# Fitting a helical minibinder to a DUF4304 protein

A surface that mixes charged side chains, small polar groups, exposed backbone and a few hydrophobic residues poses a difficult chemical problem. A binder must cover it closely while compensating for the water that each buried polar group loses. Here that surface belonged to a DUF4304 domain-containing protein from Actinomycetota, and the binder was a 66-residue, three-helix minibinder. All structures and binding effects below were computed, not measured.

Target sequence: MSTRNLIQTTFDEFGKSLGGSKKSGSWYVTGPNAIAVLNLQKSQSGPRYYLNVGLWFLGVAPAMNPKRSHCHVQSRLETLVPAAHRKHLEELLDLDHAVGDEERRTELLAVLTSQLEPLLEAGMSDSGLATEAGQHFLTKSLIDGDGQRFLAAQAAGS

Starting binder sequence: MSEAVRDGIDDLVDLLKAIKAMGSPEKAIDWSEIFGSFAETFVEAMAELGEEERREVYREAYKELQ

Here is the predicted structure of the unmutated complex.
């Protein structure tokens, strides 16, 4: 069993705080109409991480633990946060950036709670997707064909 | 399967799904940033691979897209 580093333990703390469940390195948070899928992807060139974010729409097909790369909506926290905050976030996700352990944990949790959690909550419900937060999430994401058809149908029927 | 191979497959699948979906955008999507992010990690993953592993990435990503 490998020892988890502070970025990994902080991410797991966040996933647990959302009431999610962890399987095979991904966290799953089930909302009314979608599953949010979160995982850390380690850079192949250094001890830094990317936080992958996906939405699986249950109205398209049932699932419990969909593979992140198969989600209908796919993004990264680094792209979802305001541009002014991206460098700081990238430093918090990079173990080669020197910062105290408690500072890194506290600041990373703050970004996750303030920047990611509201987007996930908006994305997991049909009414939330129509809000400014939900639309921000969608406009900063790759959306596959099934996702686009689902979203178009929801807009027509609301 | 190595982590780099799996990451390469997943990142390439993400990019190809975006390309496949481009024909029907309903809203302006700033794909340059998110597309670039997945492309960067795809390049990082491929740089760790030998020639046979890179071919595997291409084959598996294509299969996942059907």
């Amino acid at each position: 069993m490998s020892t988890r580093n502070l970025i990994q333990t902080t991410f797991d703390e966040f996933g647990k705080s959302l009431g999610g469940s962890k399987k095979s390195g991904s966290w799953y948070v089930t909302g009314p109409n979608a599953i949010a899928v979160l995982n850390l992807q380690k850079s192949q060139s250094g001890p830094r991480y990317y936080l992958n974010v996906g939405l699986w729409f249950l109205g398209v097909a049932p699932a419990m633990n969909p593979k992140r790369s198969h989600c209908h909506v796919q993004s990264r926290l680094e792209t979802l946060v305001p541009a002014a905050h991206r460098k700081h976030l990238e430093e918090l996700l990079d173990l080669d950036h020197a910062v105290g352990d408690e500072e890194r944990r506290t600041e990373l949790l703050a970004v996750l709670t303030s920047q990611l959690e509201p987007l996930l909550e908006a994305g997991m419900s049909d009414s939330g997707l129509a809000t400014e937060a939900g639309q921000h999430f969608l406009t900063k994401s790759l959306i596959d064909g099934d996702g686009q058809r689902f979203l178009a149908a929801q807009a027509a029927g609301s | 399967m190595s982590e780099a191979v799996r990451d390469g497959i997943d990142d390439l699948v993400d990019l190809l799904k975006a390309i496949k979906a481009m024909g029907s955008p309903e809203k302006a999507i700033d794909w340059s940033e998110i597309f670039g992010s997945f492309a960067e990690t795809f390049v990082e993953a491929m740089a760790e691979l030998g020639e046979e592993e890179r071919r595997e990435v291409y084959r598996e990503a294509y299969k996942e897209l059907q």

Each variant was built on, and compared with, the working design, meaning the best binder up to that point. All mutations were in the binder.

## S37→L

S37, in helix 2, hydrogen-bonded to target R76 through both backbone and side chain. Variant S37→L behaved as a compromised binder in the predictions and was dropped. It could not be placed on the target with confidence, perhaps because leucine needed more room than the close approach to R76 allowed.

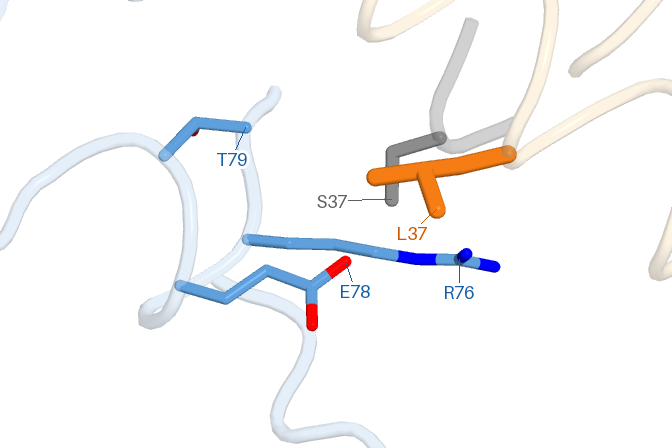
S37→L beside target R76, E78 and T79, with the old side chain gray, the new one orange and target residues blue. Throughout, dashed lines are the polar contacts of just the one model drawn; the description keeps to bonds found in a majority of the models.

## E33→W and F38→D

In helix 2, E33 formed salt bridges with target R86 and K140, while F38 rested against target R76 and L142. With both mutations, the target was expected to be held more weakly, so neither was kept. No reliable binding arrangement emerged. Either losing the salt bridges or putting a charge beside leucine could have been responsible.

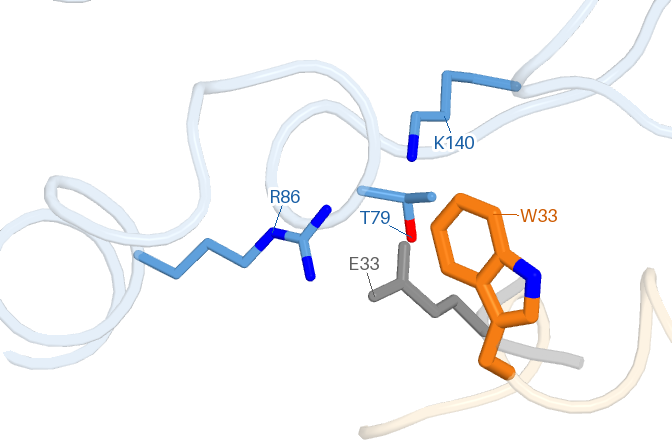
E33→W laid onto the earlier design's pose, with target T79, R86 and K140.

## A45→T

A45, in helix 2, only grazed target Q44. There was reason to expect that A45→T made binding far stronger, and this variant became the working design.

Threonine also just grazed Q44. Elsewhere, binder V13, I34 and F35 gained packing against target S69, S141 and L142, respectively, while binder D7 lost its hydrogen bond to Q44. The helices may have settled more snugly, but the local contacts did not explain so large a gain.

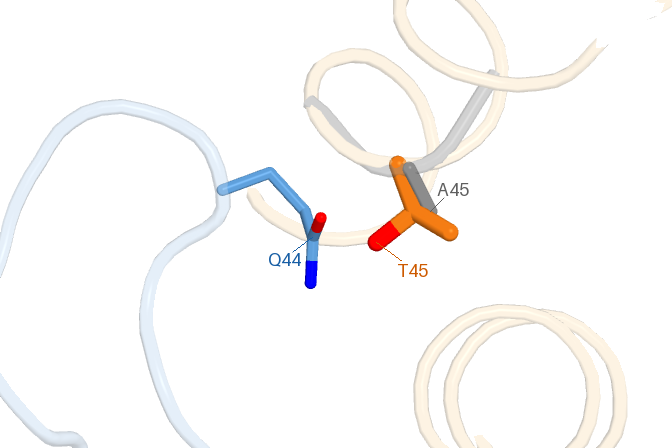
A45→T beside target Q44.

## D14→K and K27→L

D14, in helix 1, made a salt bridge with target R68 and both touched and hydrogen-bonded to target Q74. K27, in helix 2, hydrogen-bonded to target Q148. The modelled variant behaved as a severely compromised binder and was discarded.

K14 bonded to the backbone of target S69 and C71, L27 scarcely reached Q148, and the binder shifted. Its E3 and D7 paired with target K67, while its D7 and D11 lost contacts with target Q41. A positive charge near R68 may have driven the displacement.

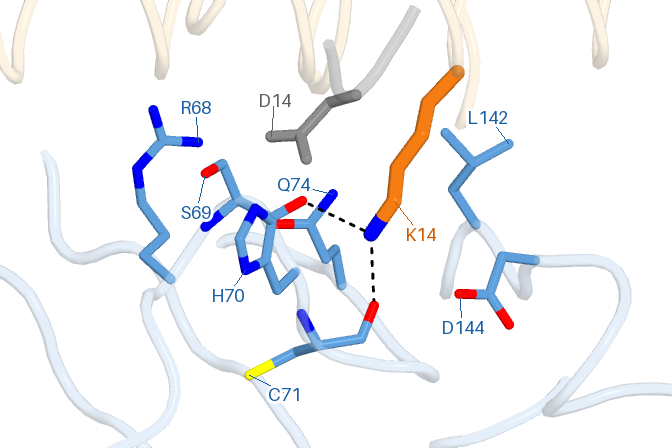
D14→K among target R68, S69, C71 and Q74.

## D14→I and S37→G

D14 still engaged target R68 and Q74, and S37 still bonded to target R76. With these mutations adopted, the target was predicted to be held far more tightly, and both entered the working design.

I14 packed against target S69 and Q74, G37 preserved the backbone bond to R76, and binder E64, in helix 3, gained a hydrogen bond to S69. Isoleucine is cheaper to bury than aspartate, and glycine may have eased the approach to R76, but their contributions could not be separated.

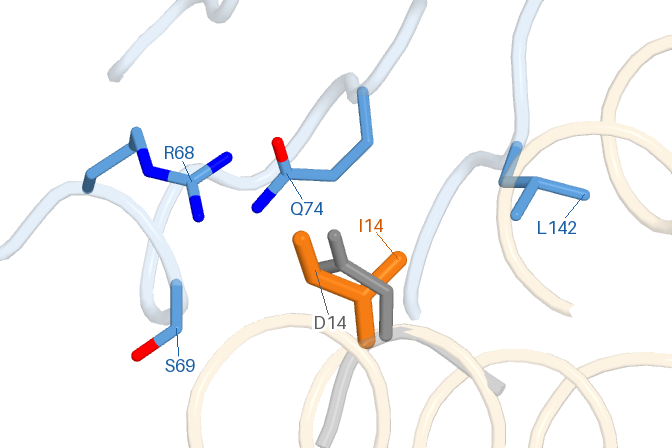
D14→I with target R68, S69, Q74 and L142.

## E48→S

E48, in helix 2, lay against target Q44. Binding was expected to be neither stronger nor weaker with E48→S, so glutamate stayed. Serine touched the same loop residue, suggesting that this contact needed neither a long side chain nor a charge.

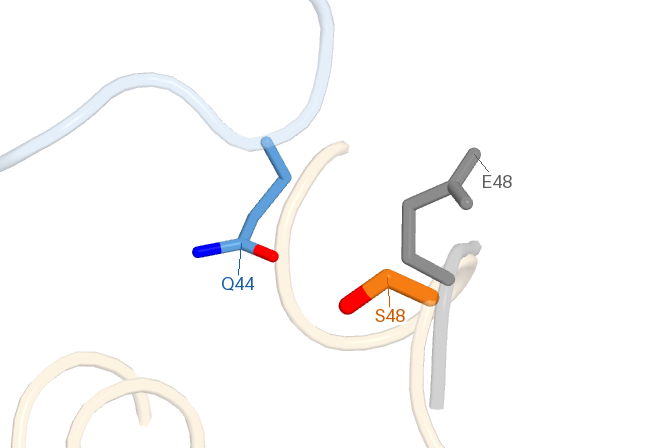
E48→S beside target Q44.

## E33→A and F38→W

E33 touched target T79 and paired with R86 and K140, while F38 covered target Q74, S75, R76 and L142. This variant behaved as a much poorer binder in the calculations and was set aside.

A33 made no lasting contact. W38 kept the strand contacts but lost L142, and binder A21 lost target D144 and Q148. The missing salt bridges, an oversized ring, or both could account for the decline.

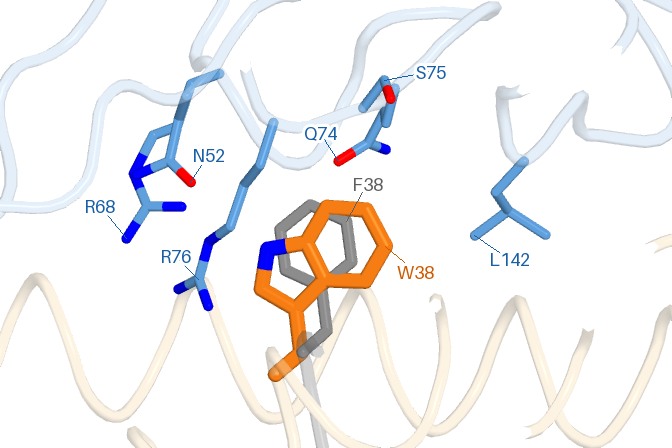
F38→W with target Q74, S75, R76 and L142.

## F38→Y

F38, which spanned the target's Q74–R76 strand and L142, was next changed alone. With tyrosine, the target was predicted to be held about as tightly, and phenylalanine remained. Y38 packed against Q74, R76 and L142 and hydrogen-bonded to the backbone of target S75. That bond may only have repaid the cost of taking the hydroxyl out of water.

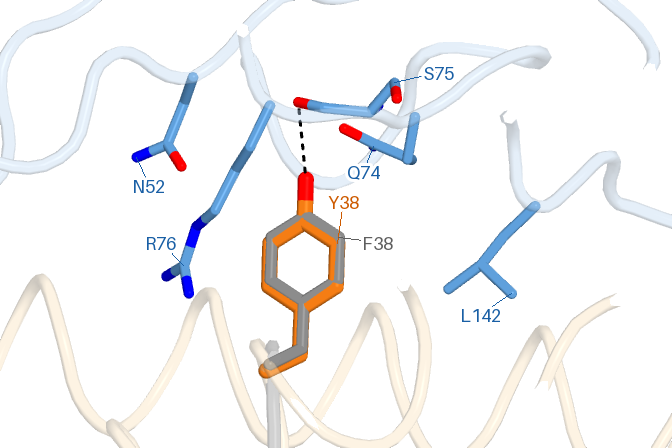
F38→Y with target Q74, S75, R76 and L142.

## D10→Y and I34→Q

D10, in helix 1, made a salt bridge with target R68 and a hydrogen bond with S69. I34, in helix 2, nestled among target S75, R76, T79 and K140–L142. There was reason to expect weaker binding from this pair, which was not retained.

Y10 touched target N52, R68 and S69 and bonded to Q74. Q34 bonded to the K140 backbone but packed only against L142. The new hydrogen bonds apparently did not offset the lost packing or charge pairing.

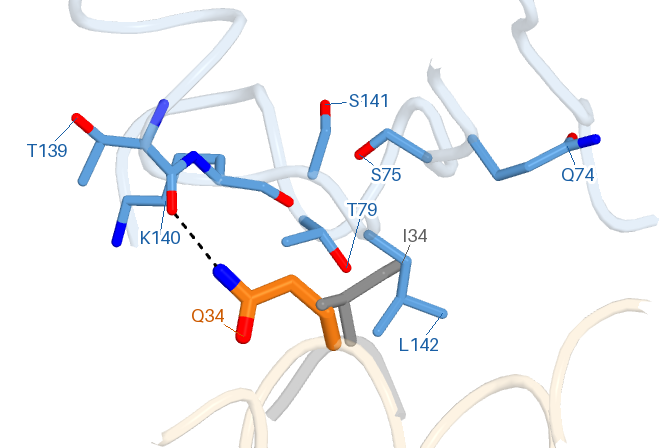
I34→Q among target S75, T79, K140 and L142.

## I34→K and T41→E

I34 sat between the target's R76 strand and L142 loop. T41, further along helix 2, touched target Y50 and R76 and hydrogen-bonded to the latter. The variant was modelled as a greatly compromised binder and was rejected.

K34 lay along target K140–L142, bonding to the backbone of T139 and S141. E41 bonded to target Y50 and the Q44 backbone. Neither retained R76, and binder W31 lost target S141 and I143, so disrupted central packing was a plausible cause.

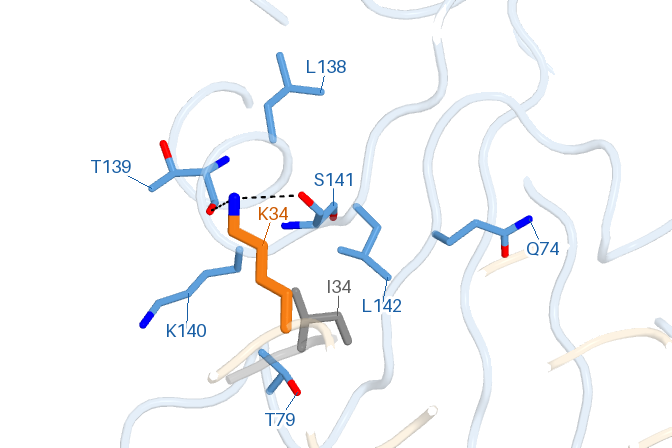
I34→K beside target T139, K140, S141 and L142.

## W31→L

W31, in helix 2, covered target L142 and I143 and hydrogen-bonded to the S141 backbone. With W31→L, the predicted hold on the target was weaker, so tryptophan stayed. Leucine kept only the L142 contact, probably because it lacks both the breadth of the indole ring and its NH donor.

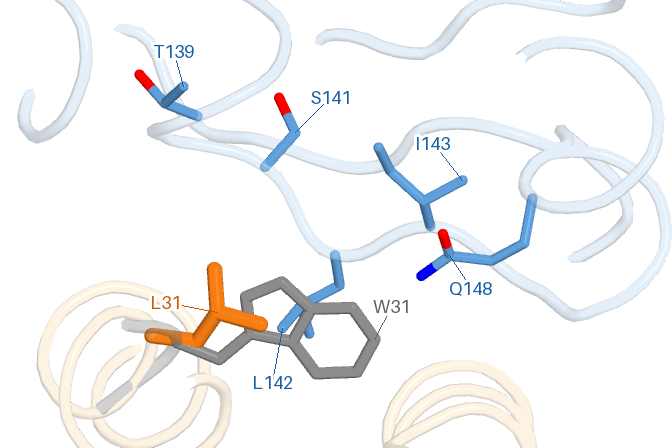
W31→L with target S141, L142 and I143.

## E48→I

E48 again offered its contact with target Q44. The calculations suggested that E48→I left binding essentially unchanged, and it was not carried forward. Isoleucine touched Q44 as glutamate and serine had, implying a position largely indifferent to side-chain chemistry.

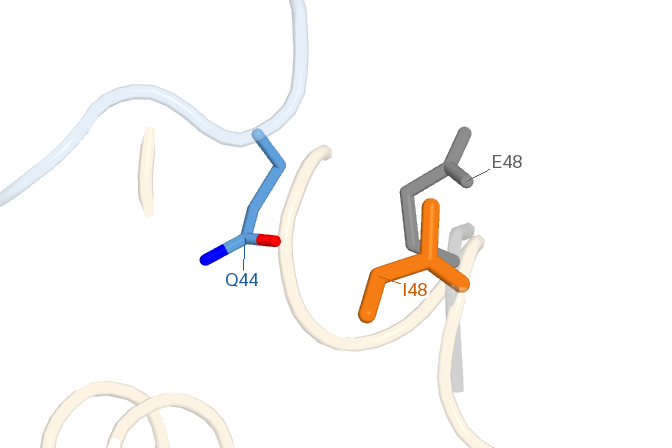
E48→I beside target Q44.

## V13→G

V13, in helix 1, leaned on target S69. Variant V13→G behaved as a weaker binder when modelled, and valine was kept. Glycine had no stable target contact, and binder E64 lost its bond to S69. Lost packing, possibly compounded by a more flexible helix, seemed to outweigh a new salt bridge between binder D11 and target R68.

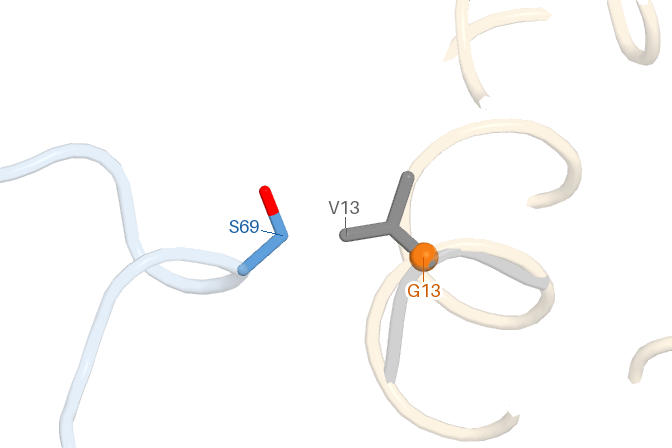
V13→G beside target S69.

## D11→F

D11, in helix 1, hydrogen-bonded to target Q41 and formed a salt bridge with target R76. Adopting D11→F was expected to loosen the hold on the target, so aspartate remained. The ring merely rested on Q41, and binder D10 lost its bond to target S69. Nonpolar bulk was probably a poor substitute for a charge partner to R76.

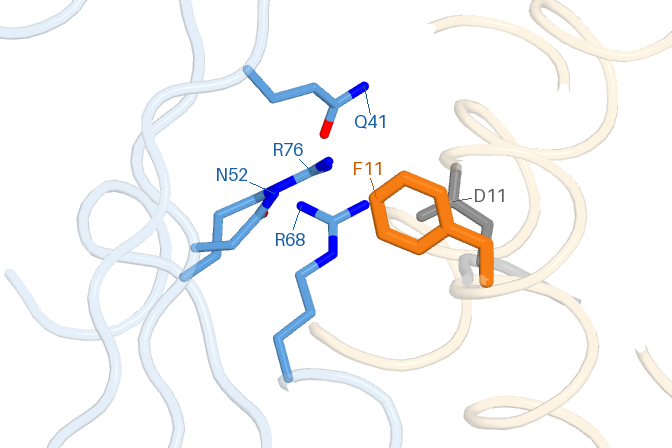
D11→F with target Q41, N52, R68 and R76.

## W31→V

W31 engaged the target loop from S141 to I143. There was reason to expect that W31→V weakened binding, and it was dropped. Like leucine, valine reached only L142; binder D10 also lost its bond to target S69. Both substitutions suggested that hydrophobicity alone was insufficient here.

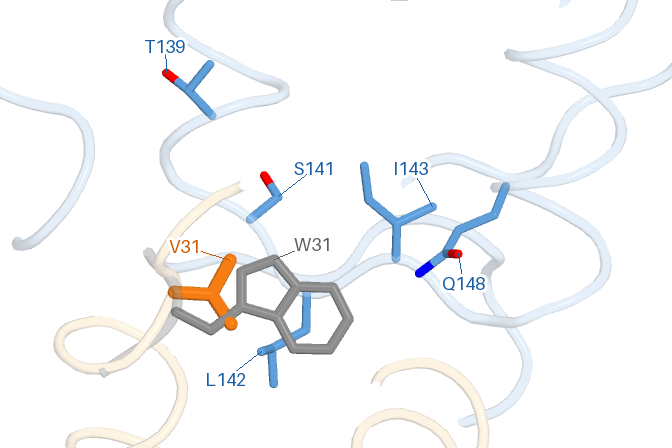
W31→V with target S141, L142 and I143.

## D30→Q

D30, in helix 2, only brushed target T139. Variant D30→Q behaved as an improved binder in the predictions and became the working design. Glutamine hydrogen-bonded to the T139 backbone. Its extra length and amide probably both helped, since an amide can donate a hydrogen bond to a backbone carbonyl and a carboxylate cannot.

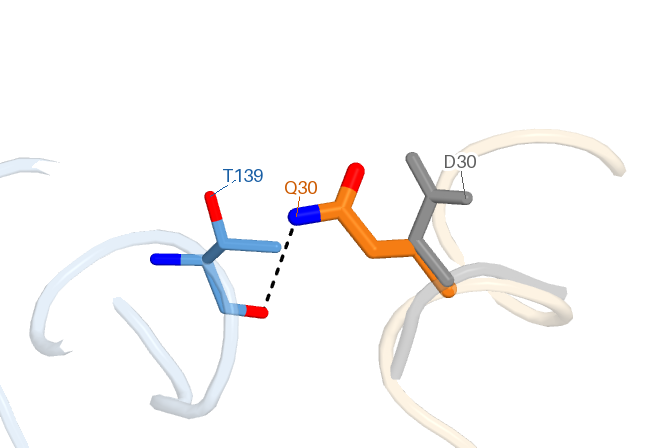
D30→Q beside target T139.

## D7→S

D7, in helix 1, rested against target Q41. With serine in its place, the target was expected to be held about equally tightly, and the working design was unchanged. S7 maintained the Q41 contact, so the negative charge appeared dispensable.

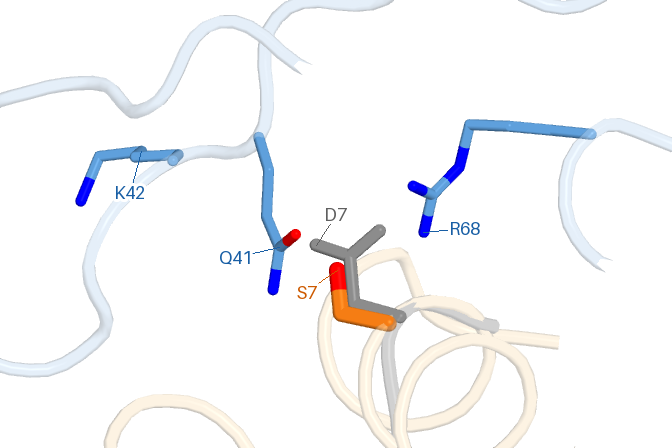
D7→S with target Q41, K42 and R68.

## K27→L

K27 by now made only glancing contact with target Q148. Predicted binding was neither stronger nor weaker with K27→L, and lysine stayed. Leucine likewise skimmed Q148, while binder Q30 gained packing against target T139. This tolerance pointed to D14→K as the likelier liability in the earlier pairing, although the background had since changed.

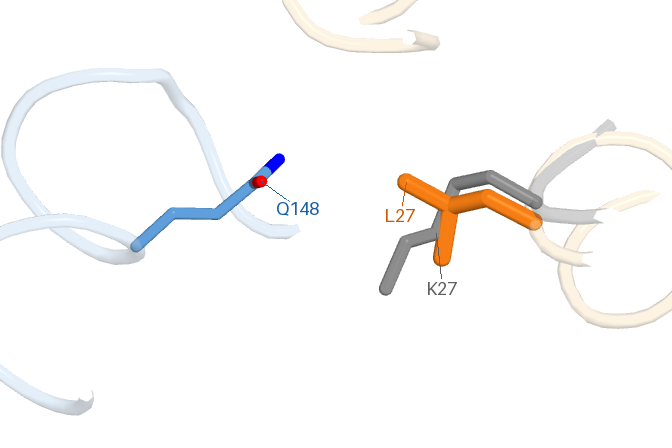
K27→L beside target Q148.

## The design with D14→I, D30→Q, S37→G and A45→T

The best design overall carried these four mutations. It was predicted to bind far better than the starting sequence, and its interface was modelled with confidence.

Final binder sequence: MSEAVRDGIDDLVILLKAIKAMGSPEKAIQWSEIFGGFAETFVETMAELGEEERREVYREAYKELQ

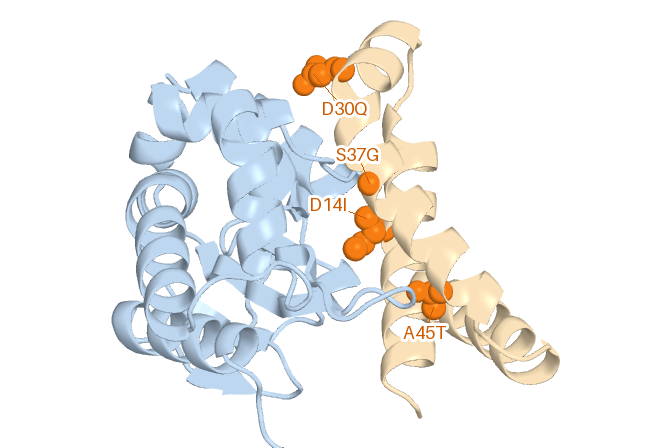
The whole final complex, with the target pale blue, the binder pale orange and side chains that differ from the start as orange spheres.

## What this target wants from a binder

The predictions favored a hydrophobic center over the target's Q74–R76 strand and S141–I143 loop: tryptophan at binder position 31, isoleucine at 34, and phenylalanine or tyrosine at 38. Binder V13 and I14 extended that packing to target S69, and glycine at 37 sat close to R76, although I14 and G37 were assessed only together.

Around this center, they favored polar groups with specific partners, notably aspartate at 11 for target R76 and glutamine at 30 for the target T139 backbone. Binder D10, E33 and T41 also had partners, but were changed only in paired mutations. Binder K17, E44 and E64 formed salt bridges that went untested. Threonine at 45 was strongly favored for unclear reasons, whereas positions 7, 27 and 48 tolerated the substitutions tried.

The predictions argued against smaller aliphatic residues at 31, glycine at 13, leucine at 37 and phenylalanine at 11. With less certainty, because the mutations came in pairs, they also disfavored lysine at 14, polar or charged residues at 34, and aspartate or tryptophan at 38.